The target is a Bacillus SDR family NAD(P)-dependent oxidoreductase.

Target sequence: MKKAAVIGASSGIGRALAKQLSESGVTVGLAARREELLKKLQKELPNPSYIKKIDVADAERANILLKDLIDEMGQVNAVFICSGVGYTESELDRKKQTETIDVNVSGFVVCANLFLDHFVQNGRGHLVGISSIAALRGSGSAALYSASKAFVSNYVKGLRRKMKSTVLTSP

Starting minibinder: METDRERLIRDAFEAMLKEGESDEDAIYFAIVVLEVVEDEAVSPEIREYVESIFREVKAERRR

Predicted starting complex, target first:
């Protein structure tokens, strides 16, 4: 009955959230790149759950696999998109630049649009994006990471104006 | 259910604050988590309760 998807469930806030939701009686869908970590997490959950190995950086495949996850779960009431990555300026190279865009921008859009369509069909649902990474707070974060967060913020605002959706709204 | 609700709210706040999210986003996150778990919209009374718990959590963390 109560079902939520957690994208980026294998570590960080996504992992903690998945455990909290399961402990509270929610059936969770766990999506991340590393299936072995998802299987380990699933063993810790007290409530039934679904697993899907998904790399949101591969937008086309992520779209297909997320549709499969939704079909397996049925009616999903919320999605928590926790898959962001971030690097300091000193850590950043071309590969990490590409990864940041592919995960934080493209991957977020794929996840957000797909679940928003599902929520519109259901007439309800919550889309939550988790944008901060604690290690990068303050002076350590790269300009690219900060720009990707601004993109997500503006995209969510745009979705709100257009659809009056359940995406991150204050009363 | 009240004790379970308070724990759920506090855990959500701790997770968000540990990640450095803003106060407003932490409150919204806790409300959404609660709405998902209880499968119903949060009333104005419950929203005020969530905010009161947030103030407690913030005070505890400033020590």
């Amino acid at each position: 009955m109560k079902k939520a998807a957690v994208i980026g469930a294998s570590s960080g806030i996504g992992r903690a959230l998945a455990k909290q939701l399961s402990e509270s009686g929610v059936t969770v869908g766990l999506a991340a790149r590393r299936e072995e970590l998802l299987k380990k997490l699933q063993k810790e959950l007290p409530n039934p759950s679904y697993i899907k190995k998904i790399d949101v950086a591969d937008a086309e495949r992520a779209n297909i696999l997320l549709k499969d996850l939704i079909d397996e779960m049925g009616q999903v009431n919320a999605v928590f998109i926790c898959s962001g990555v971030g690097y300091t300026e000193s850590e950043l190279d071309r590969k990490k630049q590409t990864e940041t865009i592919d995960v934080n921008v493209s991957g977020f859009v794929v996840c957000a649009n797909l679940f928003l369509d599902h929520f519109v069909q259901n007439g309800r649902g919550h889309l939550v994006g988790i944008s901060s990474i604690a290690a990068l707070r303050g002076s350590g974060s790269a300009a690219l990471y900060s720009a990707s967060k601004a993109f997500v913020s503006n995209y969510v605002k745009g979705l709100r104006r257009k659809m009056k959706s359940t995406v991150l709204t204050s009363p | 259910m009240e004790t379970d609700r308070e724990r759920l709210i506090r855990d959500a706040f701790e997770a968000m604050l540990k990640e450095g999210e803003s106060d407003e986003d932490a409150i919204y996150f806790a409300i959404v988590v609660l709405e998902v778990v209880e499968d119903e919209a949060v009333s104005p009374e419950i929203r005020e309760y969530v905010e009161s718990i947030f103030r407690e959590v913030k005070a505890e963390r400033r020590r």

All structures and binding outcomes here are computed by a model, not measured.

What does A to I at position 15, in the binder's first helix, do to the starting design?

Prediction: The mutation is computed to be favorable. A15 touches only target I13, whereas I15 also reaches A16 and Q20 on the same target helix. The larger hydrophobic side chain probably fills space that alanine leaves open. This mutant becomes the incumbent, the best design so far and the base for further mutations.

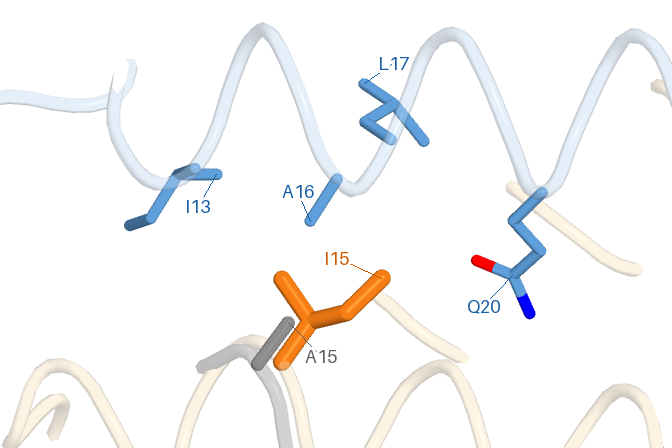
A to I at position 15 near target I13, A16 and Q20, with the old side chain gray, the new one orange and target residues blue. The close-ups each come from a single predicted structure, whose polar contacts are dashed; the text counts only contacts that most of the models share.

What if the second helix takes Y to L at position 28, V to P at 33 and V to L at 37?

Prediction: This mutant is far less likely to bind, by the model, and is dropped. It cannot be placed reliably on the target. In the incumbent, V37 rests against target S24 and hydrogen-bonds through its backbone to K2, while Y28 and V33 make only glancing contacts. Proline may disrupt the helix, but its effect is not isolated.

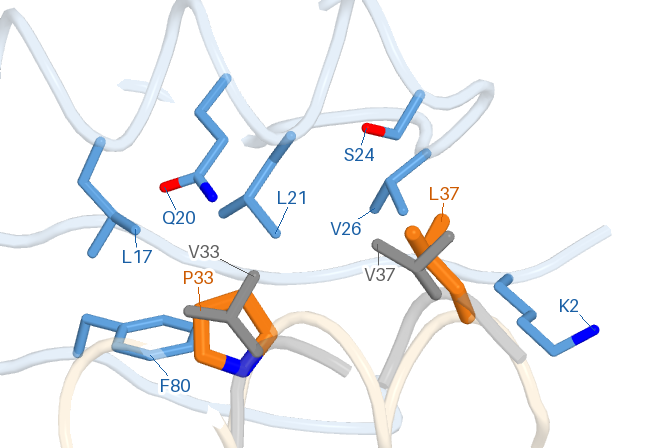
V to L at position 37 and V to P at 33, near target K2, L21, S24 and F80.

How does the incumbent take M to A at position 16, E to K at 35 and D to R at 39?

Prediction: The combination is computed to be strongly unfavorable and is discarded. No dependable binding arrangement emerges. Previously, binder M16 grazes target I13, E35 touches H126, and D39 forms a salt bridge with R124. New positive charges near target K2 and R124 could be repelled, though no single mutation can be blamed.

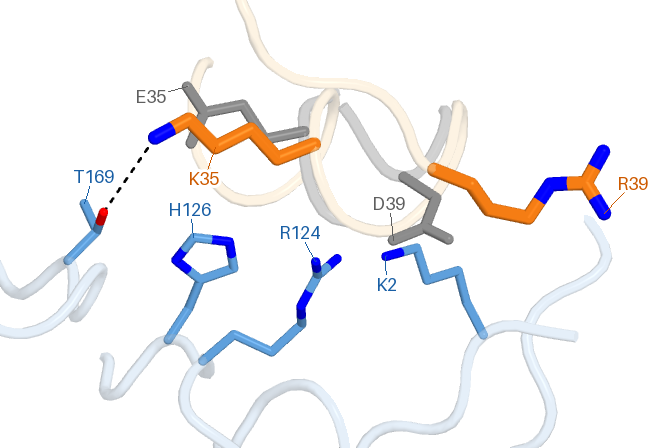
E to K at position 35 and D to R at 39, near target K2, R124 and H126.

Does E to D at position 19, in the first helix, matter?

Prediction: The model finds it neutral, so the incumbent stays. Like glutamate, aspartate touches target I13, and it adds hydrogen bonds with S132, I133 and R137 in the target's loops. These extra contacts bring no computed gain.

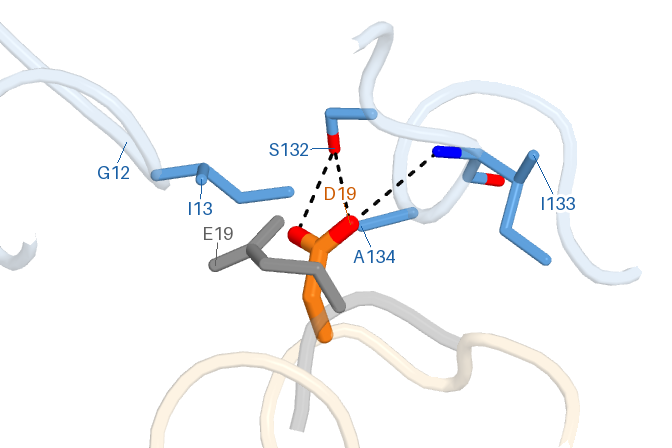
E to D at position 19, near target I13, S132 and I133.

What follows from L to Y at position 8, earlier in that helix?

Prediction: Binding is less likely, by the model, and L8 is kept. The backbone hydrogen bond to target Q20 survives, but the side chain's contact moves from Q20 to S24. The bulky ring may fit this helical surface less well than an aliphatic group.

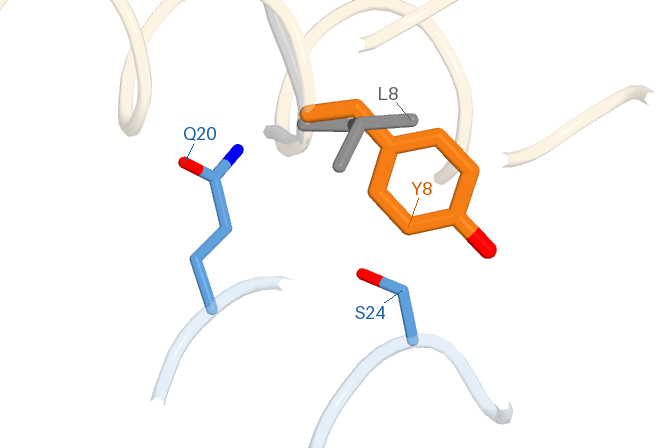
L to Y at position 8, beside target Q20 and S24.

How does E to D at position 35, in the second helix, fare?

Prediction: It is computed to be unfavorable and is not kept. Glutamate lies against H126 on a target strand, which aspartate only brushes. The shorter side chain may hold its charge in a less suitable place.

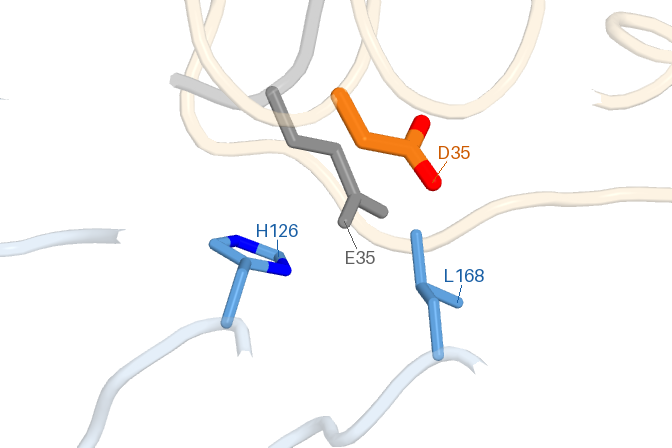
E to D at position 35, near target H126 and L168.

What is the effect of A to R at position 12, in the first helix?

Prediction: The model makes this mutant less likely to bind, so alanine stays. A12 just skims target Q20, while arginine hydrogen-bonds to it and reaches L17. However, binder I15 loses contact with target I13 and Q20, suggesting that the long side chain crowds a useful neighbor.

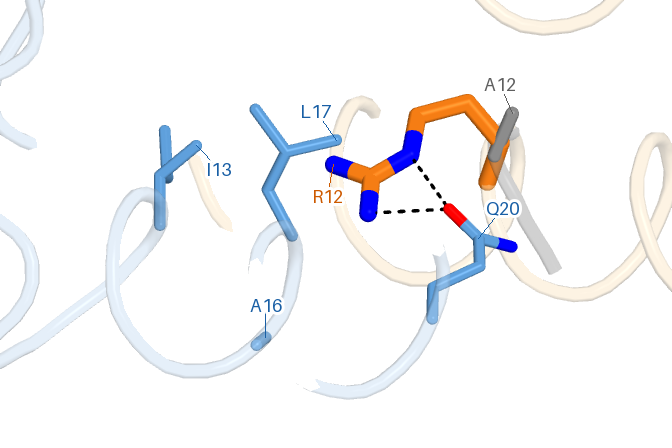
A to R at position 12, near target I13, L17 and Q20.

What about A to V at position 12, E to T at 19 and V to S at 33 together?

Prediction: The mutant is far less likely to bind, by the model, and is set aside. Binder V12 finds no lasting contact, T19 still touches target I13, and S33 puts a polar group near the target's hydrophobic L17, L21 and F80. Elsewhere, binder L8 loses its hydrogen bond to Q20, and V36 loses target A78 and H126. Both helices seem less well seated, but the cause is not isolated.

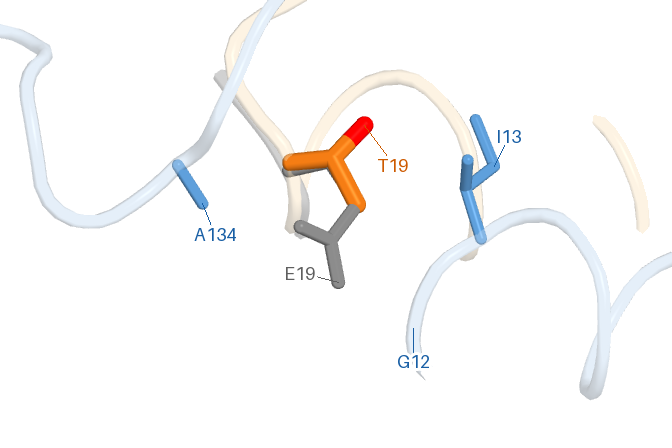
E to T at position 19, near target G12, I13 and A134.

How does A to P at position 12 compare with the incumbent?

Prediction: The computed effect is unfavorable, and the mutation is dropped. Proline sits closer to target Q20 than alanine does, but binder L8 stops resting against that residue. Lacking a backbone NH, proline may distort the first helix.

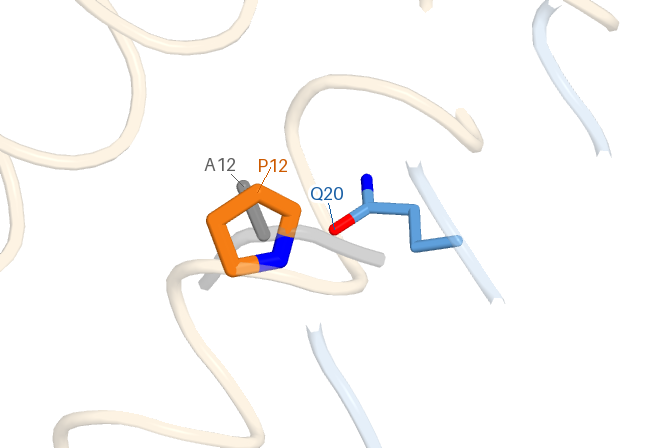
A to P at position 12, beside target Q20.

What does reversing the charge, with E to R at position 19, do?

Prediction: The model sees essentially no change, and the incumbent stands. Arginine keeps the contact with target I13 and adds a hydrogen bond to the G12 backbone. Charge appears to matter little here.

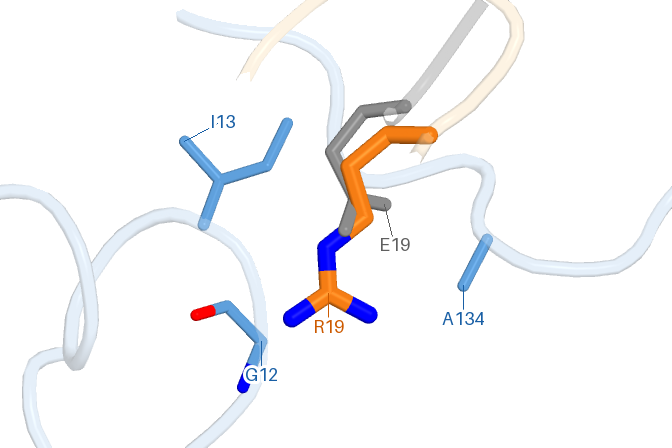
E to R at position 19, near target G12 and I13.

Is there an effect from V to A at position 42, in a binder loop?

Prediction: It is computed to be neutral and is not adopted. Neither side chain makes lasting contact with the target, which probably explains the indifference.

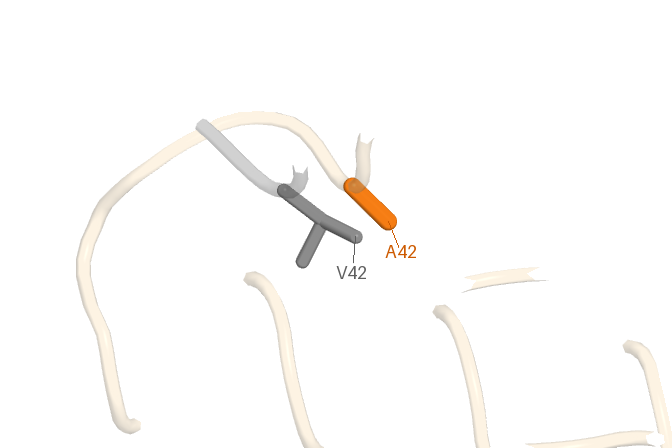
V to A at position 42, with no target residue close enough to be drawn.

What happens with V to Q at position 32, in the second helix?

Prediction: This mutant is more likely to bind, by the model, and becomes the incumbent. Valine touches F80 and V128 on the target's strands, while glutamine retains only V128. Meanwhile, binder M16 settles against target I13, and E19 reaches G12. A small shift in seating may help, but the contacts at position 32 do not explain the gain.

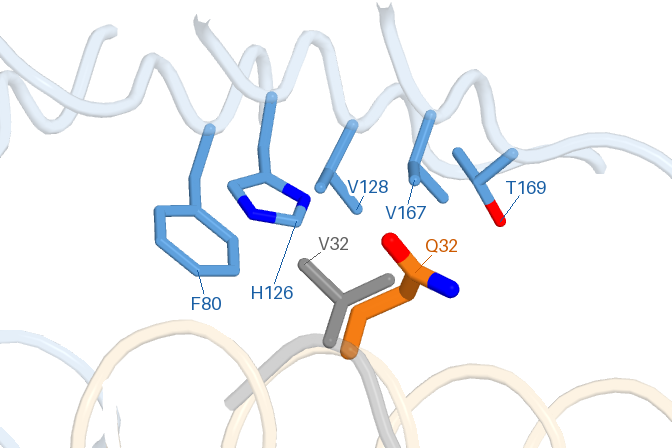
V to Q at position 32, near target F80, H126 and V128.

With Q32 in place, what does E to D at position 19 do?

Prediction: The computed outcome is unchanged, so E19 remains. Aspartate keeps target I13 and trades G12 for S132, apparently an even exchange.

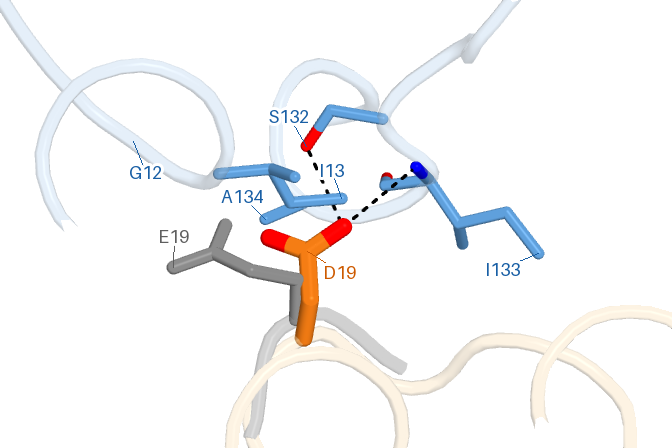
E to D at position 19, near target G12, I13 and S132.

And Q to N at position 32?

Prediction: The mutant is about as likely to bind, by the model, and Q32 stays. Both amides touch target V128, so glutamine's extra length seems unnecessary.

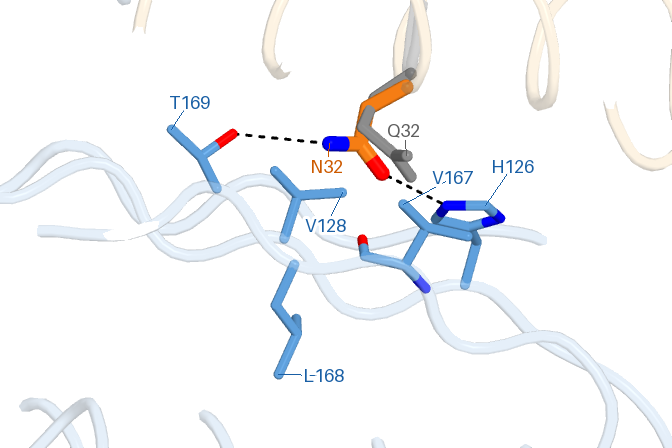
Q to N at position 32, near target H126 and V128.

What comes of E to M at position 21, E to P at 35 and V to D at 36?

Prediction: The set is computed to be highly unfavorable and is rejected. The model finds no convincing complex. In the incumbent, the binder's loop residue E21 touches target I13, E35 meets H126, and V36 nestles against A78, F80 and H126. A charge on that largely hydrophobic patch and a proline in the helix are both plausible causes.

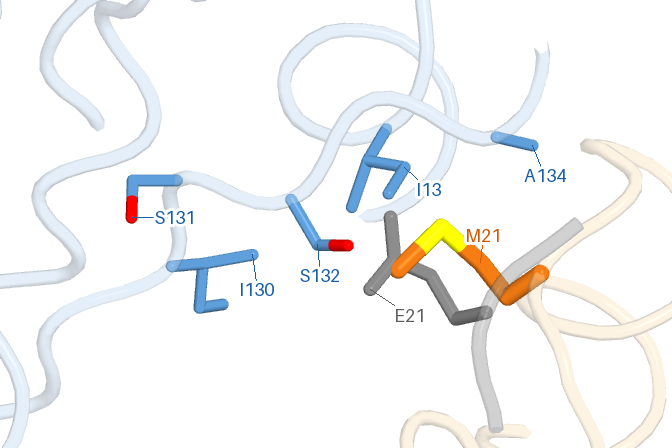
E to M at position 21, near target I13, S131 and S132.

How does D to E at position 25, in the second helix, turn out?

Prediction: It makes no computed difference, and D25 is retained. Aspartate has no steady partner here, and glutamate only skims target S132 and K149, probably too lightly to matter.

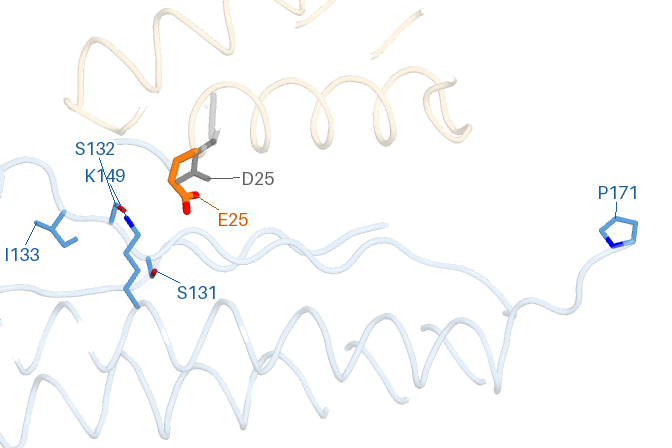
D to E at position 25, near target S132 and K149.

What does M to V at position 16, in the first helix, do?

Prediction: By the model, binding becomes less likely, so methionine stays. M16 lies against target I13, which valine hardly reaches. A longer, flexible hydrophobic side chain seems better suited to that gap.

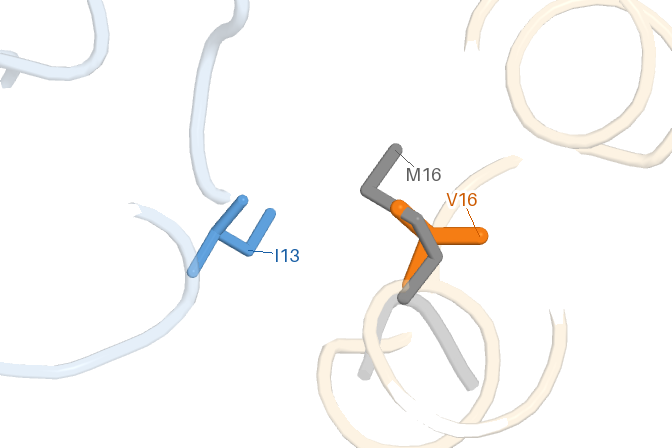
M to V at position 16, beside target I13.

What is the result of Y to L at position 28, E to T at 35 and D to V at 39?

Prediction: The combination is computed to be strongly unfavorable, and the incumbent holds. Position 28 exchanges a hydrogen bond to target R160 for contact with P171, T35 only grazes H126, and V39 cannot form the salt bridge to R124. Losing these polar interactions may be costly, though their individual shares are unknown.

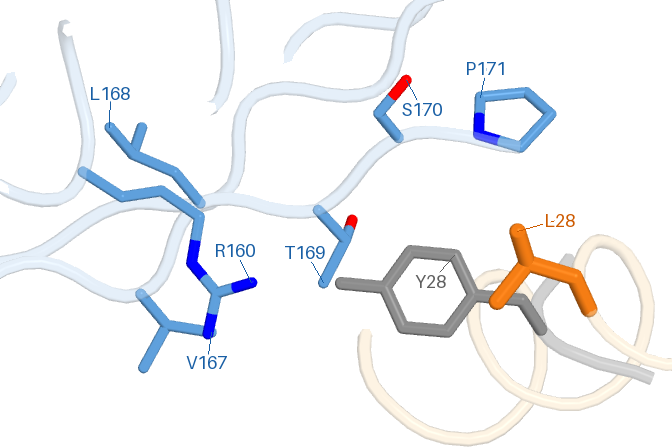
Y to L at position 28, near target R160 and P171.

What do L to I at position 8, E to M at 35 and V to I at 37 do together?

Prediction: The mutant is more likely to bind, by the model, and becomes the incumbent. Binder I37 keeps the contacts with target K2 and S24 and adds L21, while binder V33 now meets F80. I8 retains only the backbone hydrogen bond to Q20, and M35 scarcely touches H126, so close contact there is evidently dispensable. Better hydrophobic filling may explain the gain, but no one mutation can be credited.

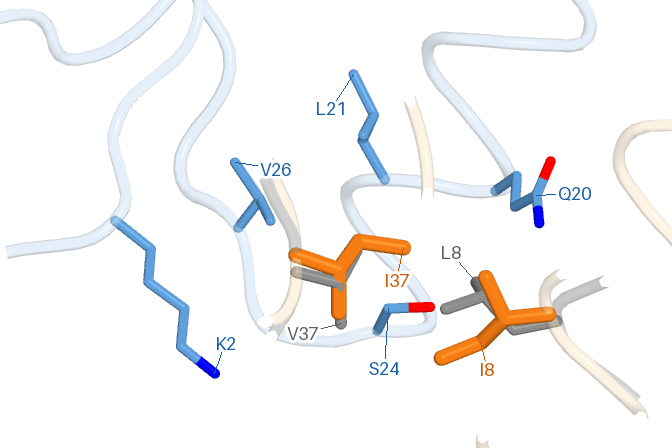
V to I at position 37 and L to I at 8, near target K2, Q20, L21 and S24.

The best design overall carries I8, I15, Q32, M35 and I37. It is far more likely to bind than the starting design, by the model, and its interface is predicted with confidence.

Final sequence: METDRERIIRDAFEIMLKEGESDEDAIYFAIQVLMVIEDEAVSPEIREYVESIFREVKAERRR

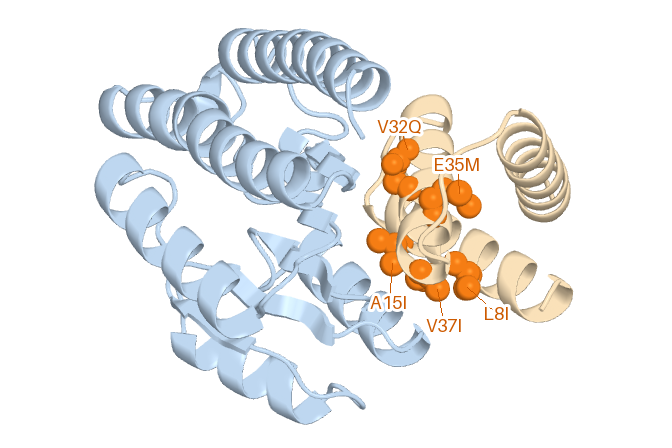
The final complex, with the target pale blue, the binder pale orange and side chains that differ from the start as orange spheres.

The predictions favor hydrophobic cover along the target helix from I13 to S24. Isoleucine at binder position 15 and methionine at 16 each outperform a smaller residue. Binder F29, never mutated, contacts target I13, L17 and I130, and I37 meets L21 and S24. Against the target's strands, the favored design places V33 and V36 by F80, with an amide at 32 beside V128.

Around this core, it has backbone hydrogen bonds from binder positions 8 and 37 to target Q20 and K2. It also has salt bridges from binder D39 to R124 and D25 to K149, though their individual value is untested. Positions 19 and 42 tolerate the single mutations tried, as does 25.

The predictions favor keeping alanine at binder position 12 and avoiding tyrosine at 8, valine at 16 and aspartate at 35. Helical prolines, a charge at 36 and loss of the acid at 39 also warrant caution, although most of that evidence comes from combined mutations.